Scientist: The target is the mRNA interferase HigB from Cytophagales, with this sequence: MNVISYATIREYYEAHATAKPYLIDWYKITRKAQWNSVQAIRQDFPKAEMVVDGKVVFNMKANDYRLVALVWFKAKRVYVLWIGTHAEYSKIEIKDL

The starting binder is a nanobody, numbered sequentially along the chain: EVQLLESGGGEVQPGGSLRLSCAASGFTVSSYDMSWYRQAPGKQREWVSTIFTDGDTNYAESVKGRFTISRDNAKNTLYLQMSSLRAEDTAVYYCAREIGEDDDDDDLDENGVWGQGTLVTVKP

Backbone model:
């Protein structure tokens, strides 16, 4: 998948060092993946959830971190919209990302 | 040396327009997916828009219909035309070169090419 972007991920883990190995692993898996469905995403990330308008929520480090991405299967593109903790995720409106 | 230099930021009233420019050097803009990001004070940097190598474009929902990304390959420059500006658009705007599909994993820490940013302030 074409991930937009690594720079967003790097900025987050430079400020949140505990998240770094999990975000790098997510990025490396995702950029090499050929997802054509949510089921294909779940083979790589079993707890991934499709929520609204093509947005997928990825859980990291036993639900400590959440990554919200817009996944466009036909174009093989993944847009990183938001990264944060589980507690911060409870306070956001995904439809507004 | 790869460099990105943003310009065109400034103060504007709500409903106003600005055009941001990003002059690229050390690489060809049309050979990479190119993006705009923004960061408001105290918030994380958020994706705004991308233009792909094939010329396709996409936008964050918050800016759709108001912002237009484009490039001028002869000038090696990326643009963001902003219109109907709102107070929530106040941020430092960054252009970025995206990592190519064929880039090696060892290049990840070296491939984060951002400009220095240009400040857009929408006065209430």
């Amino acid at each position: 998948m074409n991930v937009i972007s690594y720079a967003t991920i790097r900025e987050y883990y430079e400020a949140h060092a505990t998240a770094k190995p999990y975000l790098i692993d997510w990025y490396k898996i995702t950029r090499k993946a050929q997802w054509n469905s949510v089921q294909a995403i779940r083979q790589d990330f079993p707890k991934a959830e499709m929520v609204v308008d093509g947005k997928v929520v990825f859980n990291m480090k036993a639900n400590d971190y959440r990554l919200v991405a817009l996944v466009w299967f036909k174009a093989k593109r993944v847009y990183v919209l938001w990264i944060g903790t589980h507690a911060e995720y409870s306070k956001i409106e995904i439809k507004d990302l | 040396e790869v460099q990105l230099l943003e310009s065109g930021g400034g103060e504007v009233q709500p409903g106003g327009s600005l055009r941001l420019s990003c002059a690229a050097s050390g690489f060809t803009v049309s050979s990479y997916d190119m993006s705009w990001y923004r960061q408001a004070p105290g918030k994380q940097r958020e994706w705004v828009s991308t233009i792909f190598t094939d010329g396709d474009t996409n936008y964050a929902e918050s800016v759709k219909g108001r912002f237009t990304i484009s490039r001028d390959n002869a000038k090696n420059t990326l643009y963001l035309q902003m219109s109907s500006l709102r107070a929530e658009d106040t941020a430092v705007y960054y252009c970025a070169r995206e990592i190519g599909e064929d880039d090696d994993d060892d290049d990840l820490d070296e491939n984060g090419v951002w400009g220095q940013g240009t400040l857009v302030t929408v006065k209430p």

What does the site look like?

Colleague: On the target, helices contribute aromatic Y6 and Y27, basic R10, K28 and R31, and acidic E11. Strands add the hydrophobic surfaces of I4, W72, Y79 and L81, along with basic K55 and R77. The starting nanobody has a very acidic CDR3 and cannot be placed on HigB with confidence. All structures here are computed rather than measured, so read every effect on binding as a prediction.

Scientist: What does the binder substitution D105S do?

Colleague: Predicted affinity is about the same, and the starting design stays. Serine removes a negative charge from CDR3, but neither version has a reliable binding position from which to read contacts.

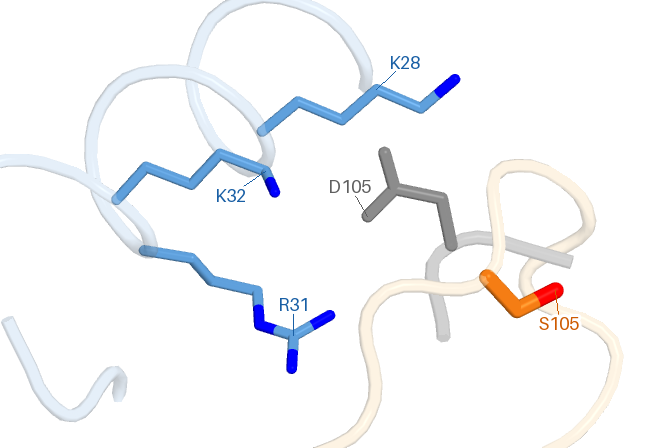
Binder substitution D105S, with the old side chain in gray, the new one in orange, and target K28, R31 and K32 in blue. Here and below, any dashes link polar atoms that lie close in one sampled model; some don't hold up in repeat predictions, and the text doesn't count them.

Scientist: And S35M, in CDR1?

Colleague: That mutant ranks lower than the start. A small polar side chain becomes a longer hydrophobic one, and the binder's placement remains uncertain.

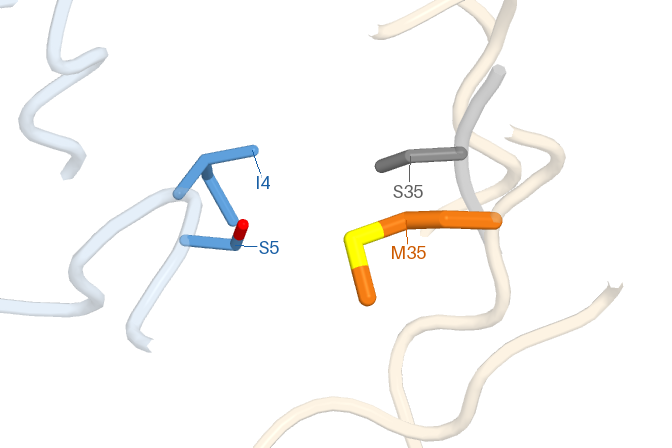
Binder substitution S35M with target I4 and S5.

Scientist: What about D102G together with D105R?

Colleague: The pair is predicted to weaken binding. CDR3 trades two acids for a flexible glycine and a positive arginine, but there are no dependable contacts to explain the loss.

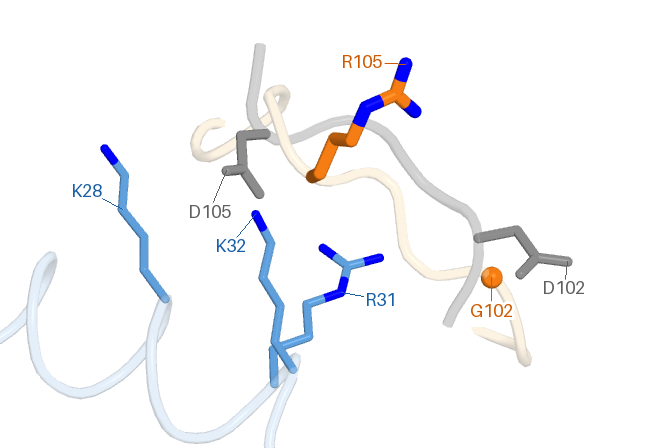
Binder substitutions D102G and D105R with target K28, R31 and K32.

Scientist: How do D56E in CDR2 and L108I in CDR3 fare?

Colleague: They are expected to reduce affinity. Both are conservative, lengthening an acid and moving a hydrophobic branch. The complex stays unresolved, and I cannot separate their effects.

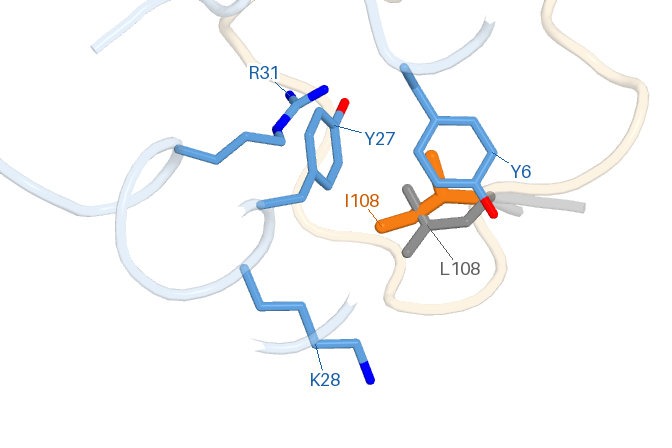
Binder substitution L108I with target Y6, Y27, K28 and R31.

Scientist: What happens with I99P, early in CDR3?

Colleague: Predicted affinity is lower. Proline restricts the backbone and removes its amide hydrogen, though without a settled binding position I cannot tell whether that matters.

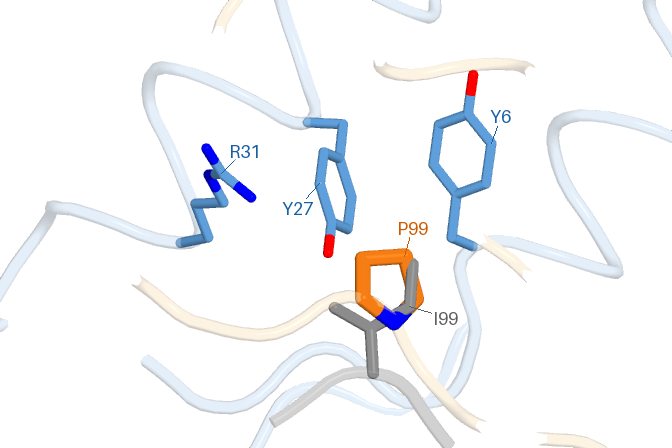
Binder substitution I99P with target Y6, Y27 and R31.

Scientist: And next door, E98I?

Colleague: It ranks lower than the start. An acid at the base of CDR3 becomes hydrophobic, and how the binder meets the target is still unclear.

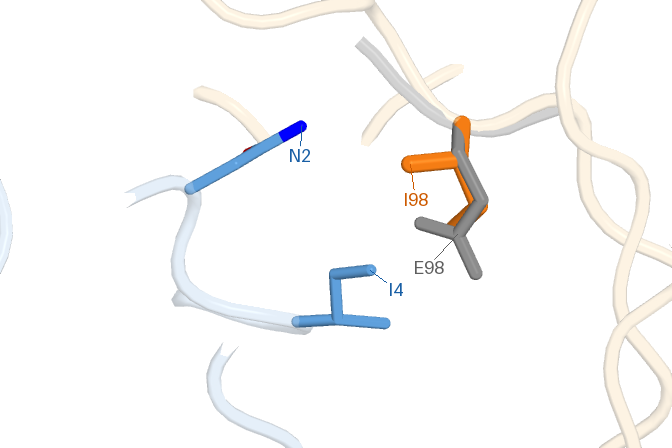
Binder substitution E98I with target N2 and I4, the old binder overlaid on the new pose.

Scientist: Suppose D56V is combined with L108Y?

Colleague: That is predicted to weaken binding. CDR2 loses a charge and CDR3 gains an aromatic ring, with no trustworthy contacts for either.

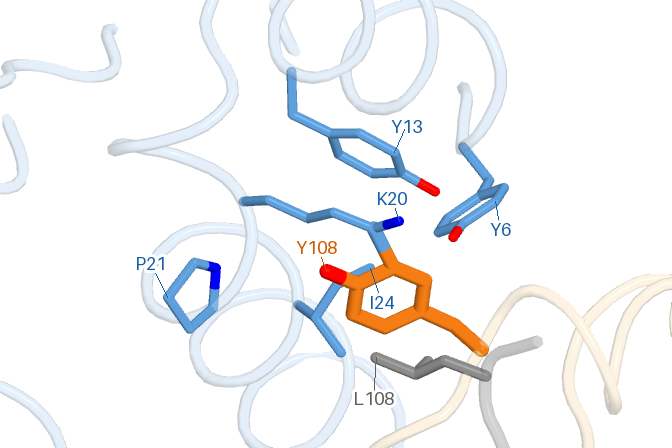
Binder substitution L108Y with target Y6, Y13, K20, P21 and I24, the old binder overlaid on the new pose.

Scientist: What about D56R with I99L?

Colleague: This mutant ranks lower. It reverses a CDR2 charge and reshapes a hydrophobic CDR3 side chain, but the modeled complex is too uncertain to suggest a cause.

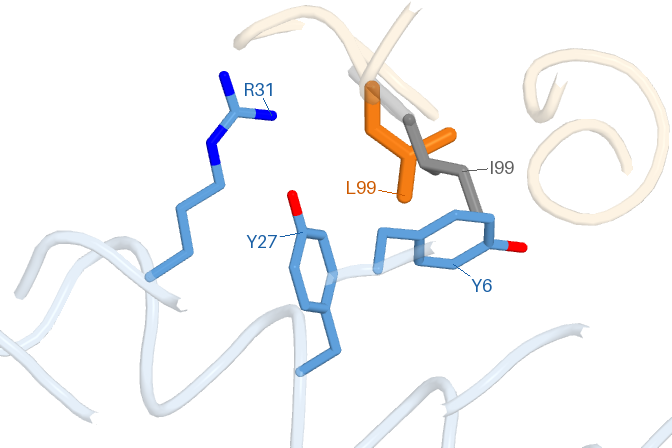
Binder substitution I99L with target Y6, Y27 and R31, the old binder overlaid on the new pose.

Scientist: What does D33L do in CDR1?

Colleague: It is expected to reduce affinity. Leucine has roughly aspartate's shape without its charge, so the acid may be useful, although neither version docks convincingly.

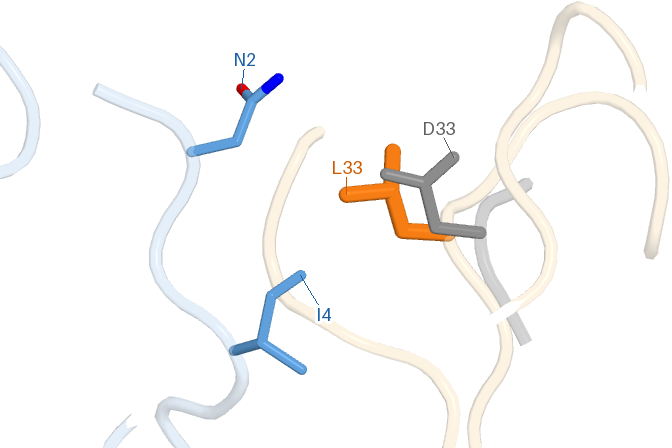
Binder substitution D33L with target N2 and I4.

Scientist: And D56K with D103M?

Colleague: Predicted affinity is lower, so the start remains the best design so far. Lysine and methionine replace acids in CDR2 and CDR3, and again no clear interface emerges.

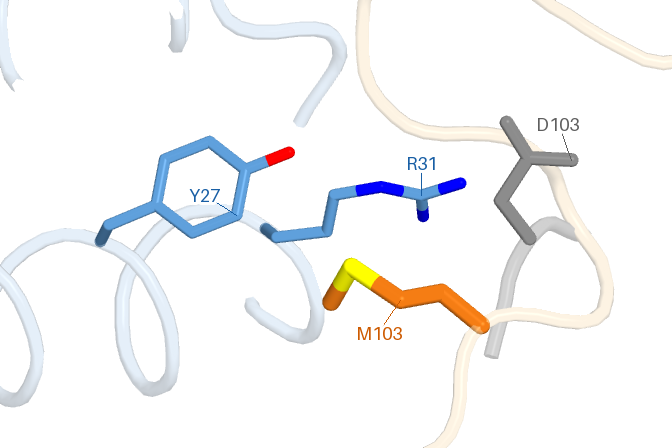
Binder substitution D103M with target Y27 and R31.

Scientist: How about F52A and N58P, both in CDR2?

Colleague: Together they are predicted to strengthen binding, and this becomes the best design so far. Where there was no reliable placement, binder P58 now rests against target W72 and Y79, while binder A52 grazes target R77. Proline's ring suits aromatic surfaces, and removing the bulky phenylalanine may let CDR2 approach the strands. The substitutions arrive together, so neither takes the credit alone.

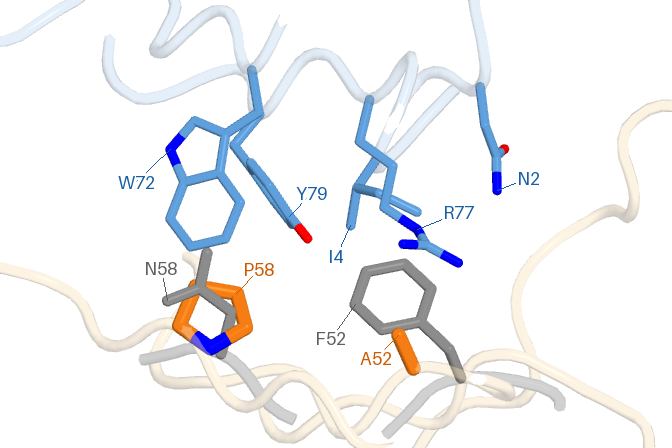
Binder substitutions F52A and N58P with target N2, I4, W72, R77 and Y79.

Scientist: On that background, what does I99R do?

Colleague: It ranks higher and is carried forward. The isoleucine only brushes target N2, Y6, Y27 and R31, whereas arginine hydrogen bonds to Y27. It also sits near the positive charge of target R31, and binder E101 loses a hydrogen bond to the backbone of target N2. Arginine's long polar reach may outweigh those costs. Proline and leucine lack that reach, though they appear on a different background.

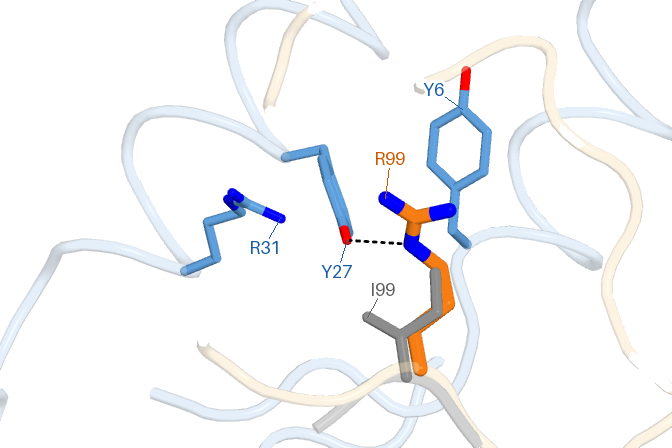
Binder substitution I99R with target Y6, Y27 and R31.

Scientist: What happens on adding D56G?

Colleague: It is expected to enhance affinity and joins the best design so far. The aspartate lies against target W72, while glycine makes only slight contact there, and binder T53 gains a hydrogen bond to target R77. Perhaps losing the side chain lets CDR2 adjust. Glutamate, valine, arginine and lysine at this position all appear in lower-ranking mutants, but each has a partner substitution and the original CDR2 around it, so the comparison is loose.

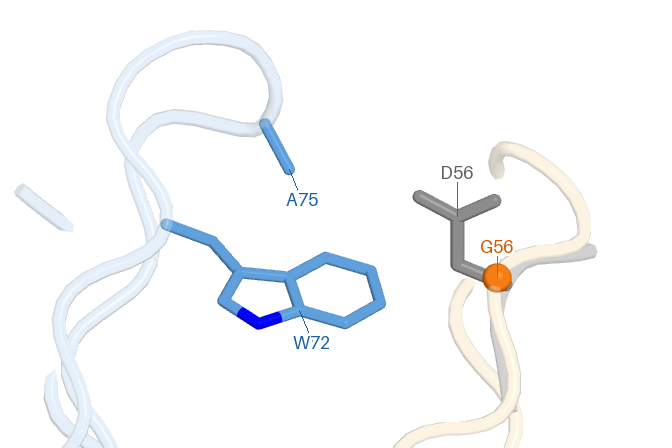
Binder substitution D56G with target W72 and A75.

Scientist: And E110G with G112H, in CDR3?

Colleague: Predicted affinity is far higher, and both are kept. Binder E110 has a backbone hydrogen bond to target R10, whereas G110 has no persistent contact. Position 112 goes from skimming target R10 to skimming S5 and A7. Those contacts do not explain the gain.

Elsewhere in the loop, binder R99 now lies against target R31, the backbone of binder L108 hydrogen bonds to target Y27, and binder D109 meets target Y6. In exchange, R99 loses its hydrogen bond to Y27, and binder G100 and D103 lose their backbone hydrogen bonds to R31. I infer that the pair lets CDR3 settle differently against the helices.

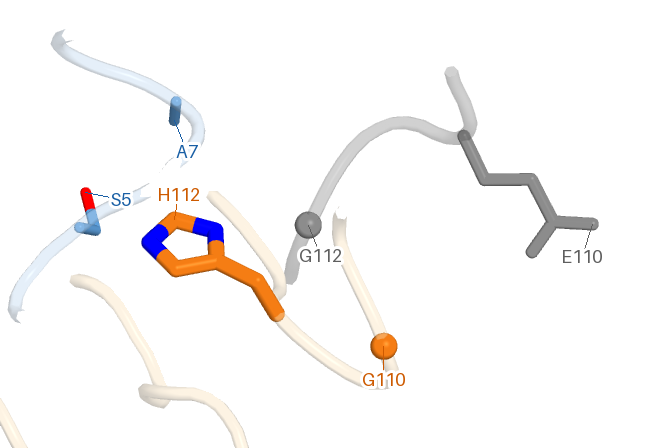
Binder substitutions E110G and G112H with target S5 and A7.

Scientist: What about S35F with L108M?

Colleague: That mutant ranks far lower and is dropped. In the best design so far, binder S35 lightly touches target I4, and binder L108 nestles against target Y6, Y27 and K28, with its backbone bonded to Y27. The mutant can no longer be placed reliably. Phenylalanine may crowd position 35, which would fit the S35M result, but losing leucine's branched shape could also contribute.

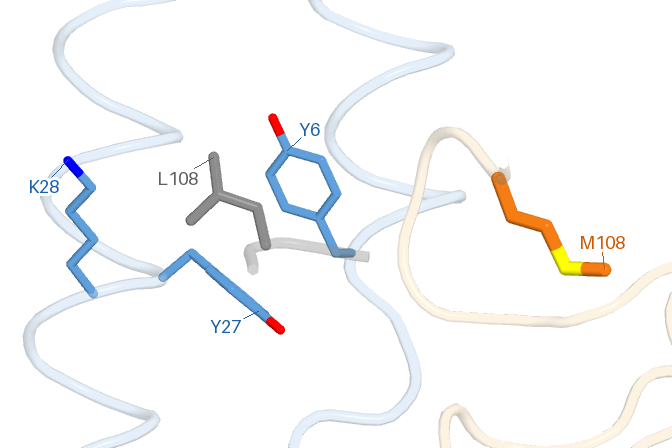
Binder substitution L108M with target Y6, Y27 and K28, the mutant overlaid on the earlier design's pose.

Scientist: And D33V with D109W?

Colleague: They are predicted to weaken binding greatly, and neither is kept. Beforehand, binder D33 forms a salt bridge with target R77, while binder D109 forms one with target R10 and contacts Y6. Afterward, there is no dependable binding position. Neither valine nor tryptophan can form a salt bridge, a plausible cause that agrees with D33L, though each substitution's share is unknown.

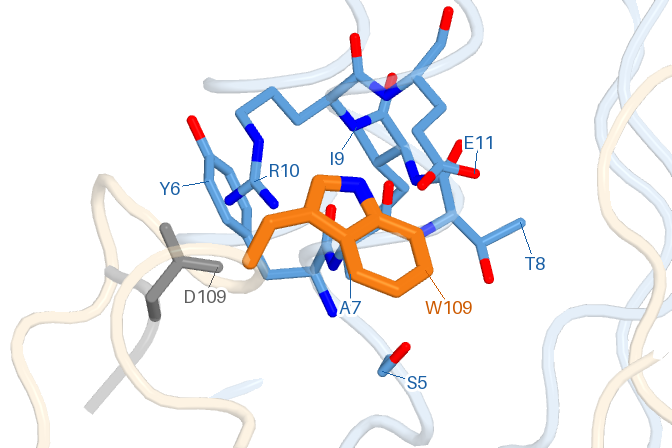
Binder substitution D109W with target residues S5 through E11, the mutant overlaid on the earlier design's pose.

Scientist: Which design comes out best overall?

Colleague: The one carrying F52A, D56G, N58P, I99R, E110G and G112H. It ranks far higher than the start, and its interface is predicted with confidence. Its sequence is: EVQLLESGGGEVQPGGSLRLSCAASGFTVSSYDMSWYRQAPGKQREWVSTIATDGGTPYAESVKGRFTISRDNAKNTLYLQMSSLRAEDTAVYYCARERGEDDDDDDLDGNHVWGQGTLVTVKP

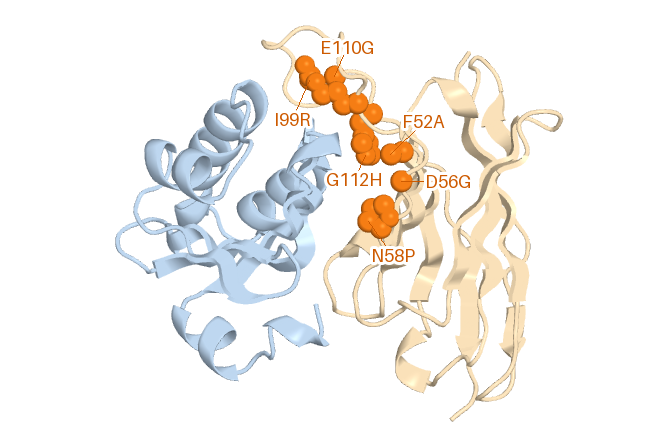
The whole final complex, with the target in pale blue, the binder in pale orange, and side chains that differ from the start as orange spheres.

Scientist: So what does this target want from a binder?

Colleague: Against the strands, the predictions favor acidic and polar partners for target R77, supplied by binder D33, D54 and T53. They also favor compact CDR2 residues: alanine at 52 against R77, glycine at 56, and proline at 58 against target W72 and Y79.

Against the helices, they favor a hydrophobic leucine at binder 108 on target Y6, Y27 and K28, with acids at 105 and 109 pairing with target R31 and R10, respectively. Arginine is favored at binder 99 despite the nearby positive charge, as is the combination of G110 and H112. Binder E98, which lies against target I4, is preferred to isoleucine.

The framework carries part of the modeled interface too, although no mutant probes it. Binder W47 covers target Y79 and L81, binder Y37 hydrogen bonds to target S5, and binder R45 and E61 form salt bridges with target E11 and K55.

The predictions argue against bulk at binder 35 and hydrophobic replacements for D33. They also suggest keeping L108 and D109, though that evidence comes only from paired substitutions.